A tyrosine, set on a helix between a glutamate and a cysteine, marked the site studied here on the regulatory protein RecX from Cytophagia. Its partner was an 80-residue helical minibinder. All structures and effects described are model predictions, untested by experiment.

Target sequence: MFDSDRQKPKKTYDRKTAKLKAADFCAYQERSQQQVRDKLYDYGLHFDEVEEILTELIMEGFINEERFARAFIGGKFRMKKWGKQKILQSLRPHKISEYCIRKGMEEIDPEDYWQALLEHTEKKYAQLSGNSPYIIKGKLTQHLYAKGFESDLIREAVEQIVKD

Starting binder: MTADQIVEEFGSRTNVYIDMLLAAANAGNKAQMAKVKKKMRGHIQHLKSVLKNEAGKYSEARLADIRQMIKDLQDAIADA

The predicted pose of the binder on its target:
Amino acid sequence: MFDSDRQKPKKTYDRKTAKLKAADFCAYQERSQQQVRDKLYDYGLHFDEVEEILTELIMEGFINEERFARAFIGGKFRMKKWGKQKILQSLRPHKISEYCIRKGMEEIDPEDYWQALLEHTEKKYAQLSGNSPYIIKGKLTQHLYAKGFESDLIREAVEQIVKD
Amino acid sequence: MTADQIVEEFGSRTNVYIDMLLAAANAGNKAQMAKVKKKMRGHIQHLKSVLKNEAGKYSEARLADIRQMIKDLQDAIADA
């Protein structure tokens, strides 16, 4: 039955079917443990079976939060050009260990990160011509902070781009 | 039961013993990486006995998320 109000009834699957579906879910793309837990609960399973299946999928190589973190962090930087603080904010629901987050941050080349920050700065600066340097620097800083960049790097980028 | 459902069951048993020690070190297995480094050293001595005997039943941001789940199970047991 389809509900035009967007919610579909949950289905209940037996354990074997649920595990196969969860494995397919992982095979489609890297998934966090939390995503797989949520999926297994959606299949109608209860805590003990969810945790058993999760462990099985981990040991069978379907789930790896270092791989997930690398894919997520690298993807958000590459596709969205987000700063690390915004990437971390979007990771928060996944409840990834700090250990795996540090591994995932290796996907961001520091030189690429700096260049992305400079590009954001230059693009925004071009929209702000005609203002005083004081006003421009404030607006740039606010914009770059909203993109998720760190205060010290922002300061450095803004000082490099905006001449008094 | 709660205290934020006991710190979300101690970081969902610290991220299922850091993906079961990265799936027994990518299946070099070594007796399942010494049985997931002996269940990550007794889930690091039951999060160092809940930061020495239940530290006022938490906060200080859940005792800095139980000292960052004992430094991510001591840096995934020293990088397996």

In the starting design, binder I18, D72 and A76 gathered around that tyrosine, Y99. On the binder's first helix, V16 and M20 covered a hydrophobic patch around target I58 and M59, while D19 lay against target N64 and E65. Salt bridges joined binder E8, D75 and D79 to target K95, R102 and K103, respectively.

Predicted engagement of the target waned in the first candidate, N26V/H43L/S59T. Binder N26 had grazed target N64, whereas valine found no steady partner, and positions 43 and 59 made no lasting contact in either form. So small a difference in contacts did not explain the decline, and the starting design remained the running best.

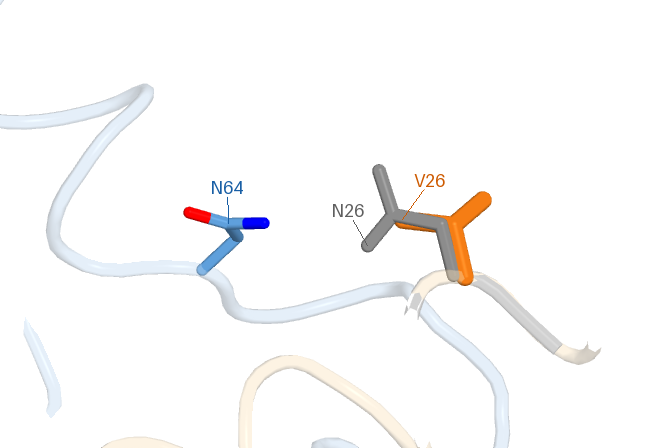
N26V beside target N64, with the old side chain in gray, the new one in orange and the target in blue. Each close-up shows one of several predicted models, with close polar atoms joined by dashes; only those that persist from model to model count as bonds in the text.

The D19L/L22M/Q68N candidate was predicted to bind far more loosely, and could not be placed reliably on the target. Binder D19 had hydrogen-bonded to the backbone of target E65, L22 had skimmed the surface, and Q68 had rested on target E98. Leucine would relieve the like-charge encounter between D19 and E65, but its side chain cannot accept a hydrogen bond, which may have mattered more.

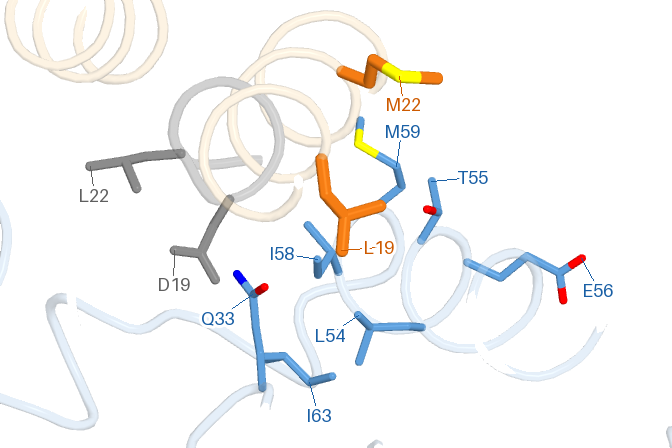
D19L and L22M, laid onto the earlier pose, with target residues including Q33, I58 and M59.

D19N/A24W/D79W yielded a binder whose modelled grip was much less firm, with no dependable binding mode. Asparagine kept the shape of binder D19 but not its charge. One tryptophan added bulk where A24 had just reached target M59, and the other removed the acid that paired with target K103. Any of these could have been responsible.

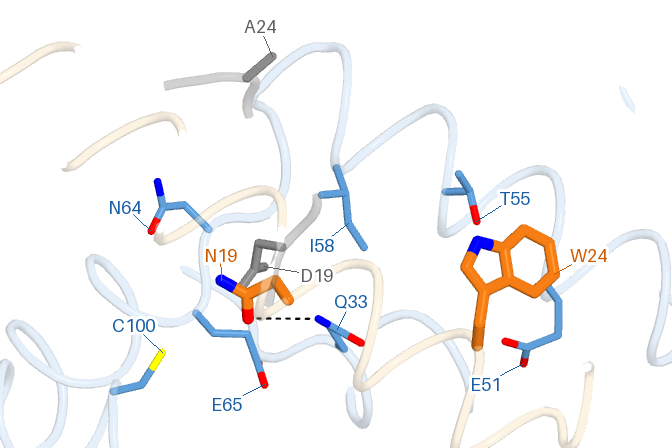
D19N and A24W with nearby target residues, including Q33, T55, N64 and E65.

With L22I/S59T, the target was expected to be held about as tightly as before. Isoleucine, like leucine, only brushed target N64, E66 and Y99, and binder position 59 stayed out of contact. Exchanging isomers at the fringe of the interface apparently mattered little, and the running best stood.

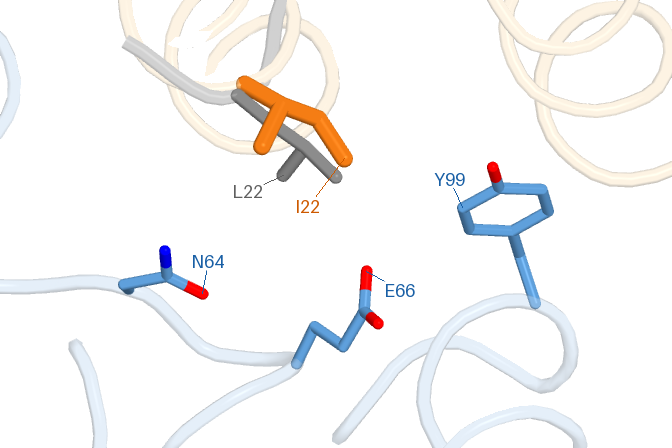
L22I near target N64, E66 and Y99.

When the binder carried S12G/L22Y/A76D, its computed affinity fell steeply and its position became uncertain. Binder S12 and L22 had touched the target only lightly, but A76 had packed against Y99. Aspartate put a charge at that nonpolar contact, although the helix-loosening glycine or the large tyrosine might also have done harm.

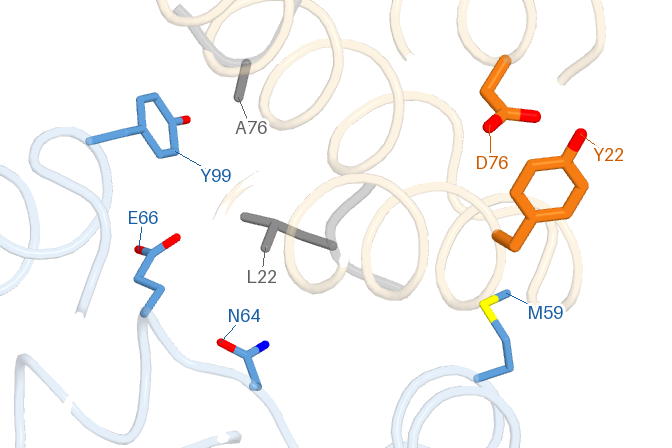
L22Y and A76D, laid onto the earlier pose, with target M59, N64, E66 and Y99.

M20F/A24V/N26M was a major setback for predicted binding, leaving no credible arrangement of the complex. Binder M20 had lain across target T55, I58 and M59, while A24 and N26 were marginal contacts. A rigid ring and a branched neighbor may have fitted this patch less well than flexible methionine and small alanine.

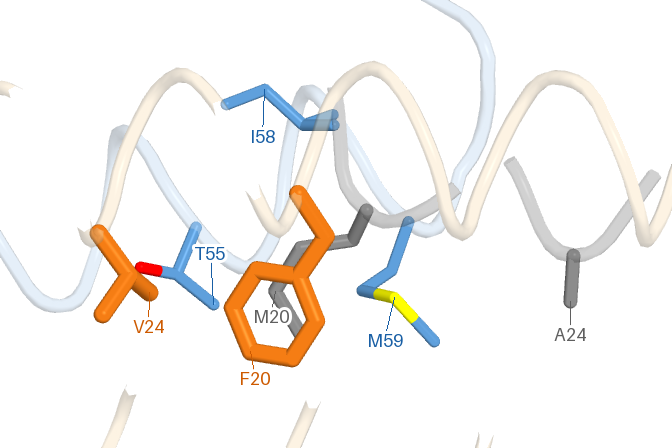
M20F and A24V facing target T55, I58 and M59.

Modelled engagement intensified greatly with G11R/L22I/N26V, and the binder shifted on the target. I22 now packed against target Q33, E65 and S97, and V26 against R37 and K95, where their predecessors had made only glancing contact. Binder D19 gained a backbone hydrogen bond to Q33 and packing against I58, and V16 reached M59. In exchange, binder E8 lost its salt bridge to K95, and N15 its hydrogen bonds to Q33 and K95.

R11 had no steady partner, though replacing glycine may have stiffened the helix. Since L22I and N26V had each appeared earlier without benefit, the gain seemed to depend on the combination or on G11R, which was never tried alone. All three changes entered the running best.

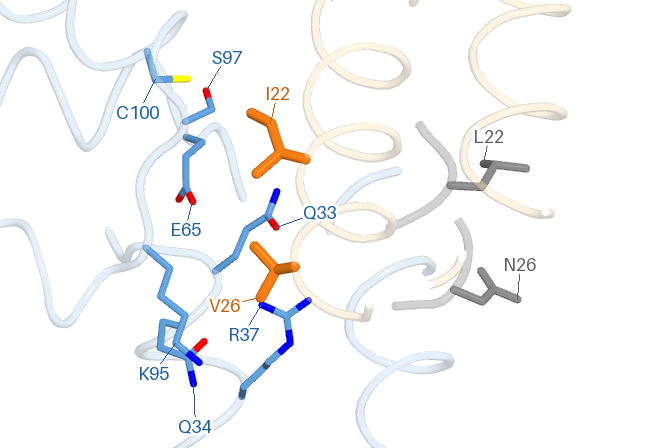
L22I and N26V, with the old binder laid onto the new pose, among target residues including Q33, R37, K95 and S97.

The N15D/I22L/A23V candidate was computed to bind much more loosely than this new running best, and had no well-defined placement. Binder N15 had by then only skimmed target N64, but I22 was well seated and the backbone of A23 hydrogen-bonded to target Q33 and R37. Valine may have obstructed that close approach, or leucine may have suited the shifted interface poorly.

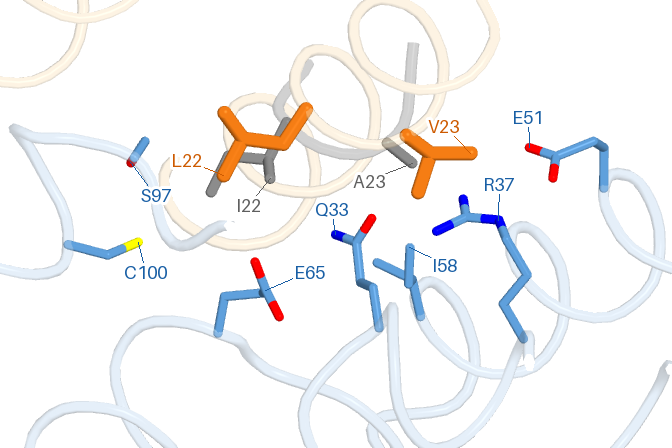
A23V and I22L with target residues including Q33, R37, E65 and S97.

I22V/A76G gave a binder predicted to grip far less firmly, with no trustworthy position on the target. Each change removed a single carbon from a packing contact, that of I22 with target Q33, E65 and S97, and that of A76 with Y99. The fit may have been too exact to tolerate gaps, and glycine could also have weakened the third helix.

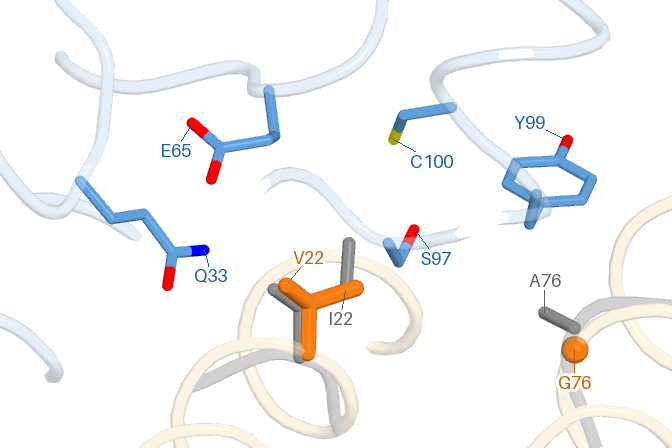
I22V and A76G, laid onto the earlier pose, with target Q33, E65, S97, Y99 and C100.

With Q32M/I70T in place, the target was expected to be held more tightly. Neither binder position made steady contact with it before or after, though binder A27 gained packing against target E51. Any effect was presumably indirect, perhaps through the seating of the helices, and could not be assigned to either change. Both were carried into the running best.

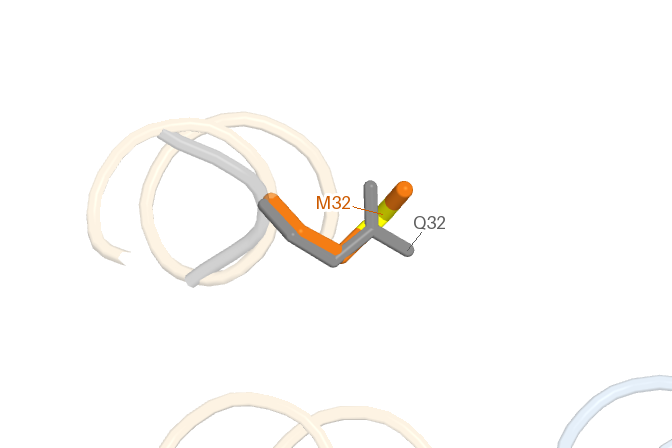
Q32M, with no target residue close enough to be drawn.

Once the binder carried D19R/A27I, its predicted affinity dropped sharply and no convincing complex emerged. Binder D19 had hydrogen-bonded to target Q33 and the E65 backbone while packing against I58, N64 and E65. Arginine might seem a natural partner for E65, but it was probably too long for this niche and offered donors in place of acceptors. Isoleucine also enlarged the residue resting on target E51.

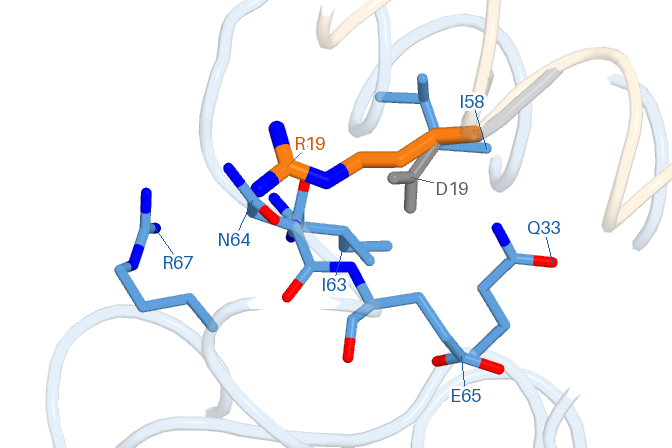
D19R, laid onto the earlier pose, with target residues including Q33, I58, N64 and E65.

A23K/A76E/D79S set modelled binding back severely, leaving the binder's location unresolved. Lysine brought length and positive charge to a spot close to target R37, and glutamate replaced the methyl group lying on Y99. Serine gave up the salt bridge that binder D79 had come to form with target R102. Each was a plausible liability.

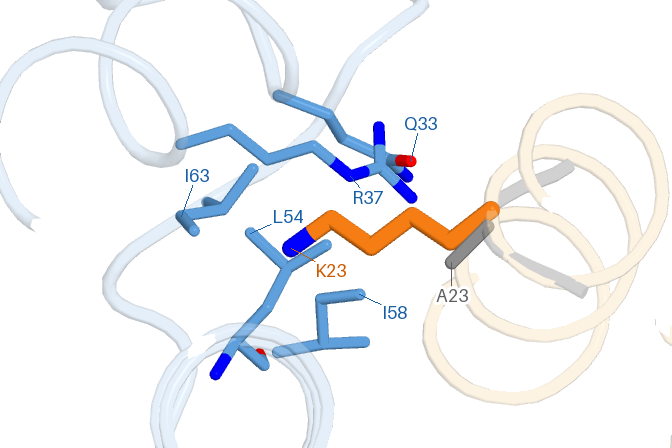
A23K, laid onto the earlier pose, with target Q33, R37, L54, I58 and I63.

Computed engagement waned markedly for D19Q/V26N/T70I, which found no reliable fit. Glutamine could still form hydrogen bonds, but it was longer than binder D19 and uncharged. The other changes restored starting residues, one at the expense of the valine that packed against target R37, so the loss could not be pinned on position 19 alone.

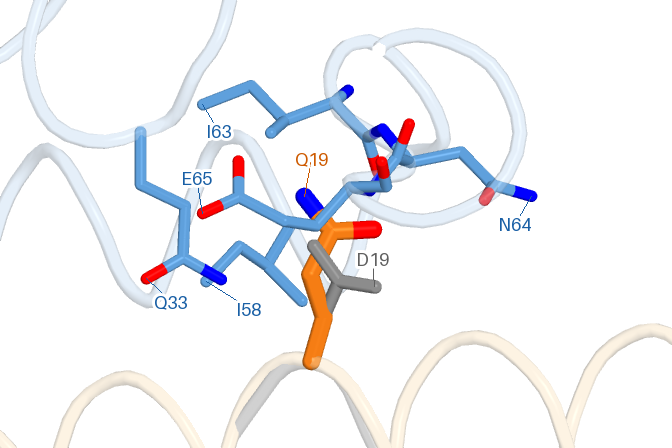
D19Q, laid onto the earlier pose, with target Q33, I58, I63, N64 and E65.

The V16M/D19Y/V26D candidate was predicted to bind far more loosely, and its placement was doubtful. Binder V16 had packed against target M59, and V26 against R37. Aspartate at 26 could in principle have paired with that arginine, but no such benefit was evident alongside a longer residue at 16 and an aromatic ring in the niche of D19.

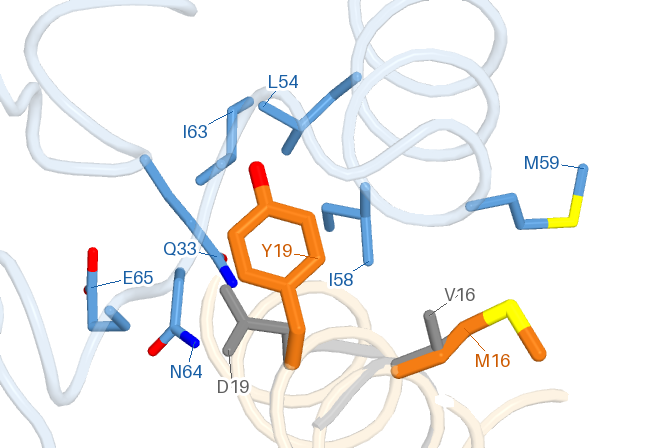
D19Y and V16M, laid onto the earlier pose, with target residues including Q33, I58, M59 and E65.

D19E/D72L/A76I produced a binder with a much weaker expected grip and no settled orientation. Glutamate preserved the charge of binder D19 but extended it by one carbon, perhaps out of register with its partners. Binder D72 and A76 had both packed against target Y99, with D72 also bridging to K103. Larger hydrophobic groups there removed that acid and may have crowded the ring.

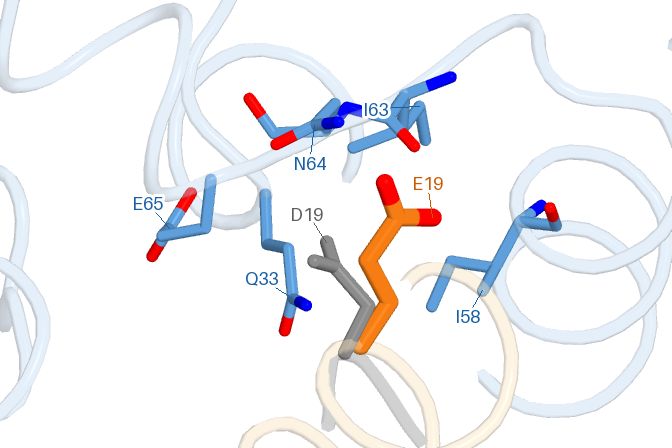
D19E, laid onto the earlier pose, with target Q33, I58, I63, N64 and E65.

The best design overall was therefore G11R/L22I/N26V/Q32M/I70T, predicted to bind far better than the start through a confidently modelled interface.

Final binder: MTADQIVEEFRSRTNVYIDMLIAAAVAGNKAMMAKVKKKMRGHIQHLKSVLKNEAGKYSEARLADIRQMTKDLQDAIADA

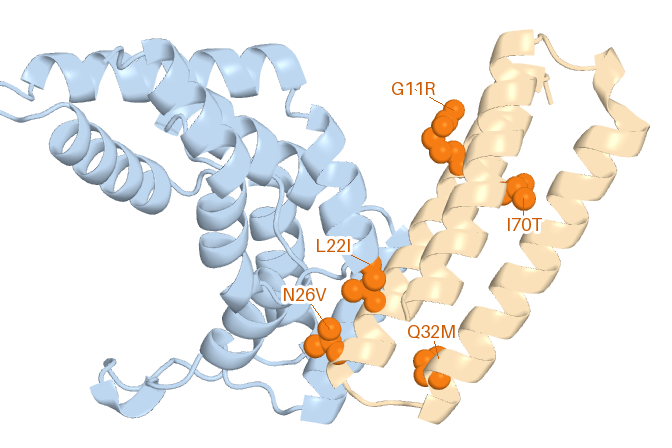
The final complex, with the target in pale blue, the binder in pale orange and the changed side chains as orange spheres.

The predictions favored a close fit of compact side chains along the binder's first helix: valine at 16 against target M59, isoleucine at 22 against Q33, E65 and S97, valine at 26 against R37, and alanine at 23 and 27. Among them sat the short, hydrogen-bonding D19, reaching target Q33 and the E65 backbone. Around target Y99, they favored binder I18, D75 and a small A76, with the acids D72 and D79 pairing with target K103 and R102. R11, M32 and T70 accompanied the gains without steady target contact.

The models disfavored every candidate that replaced D19 or A76, enlarged A23, A24 or A27, or removed the acid at 72 or 79. Those changes always came with others, so each warning remained an inference, but together they argued against added bulk, opened gaps and the loss of well-placed aspartates.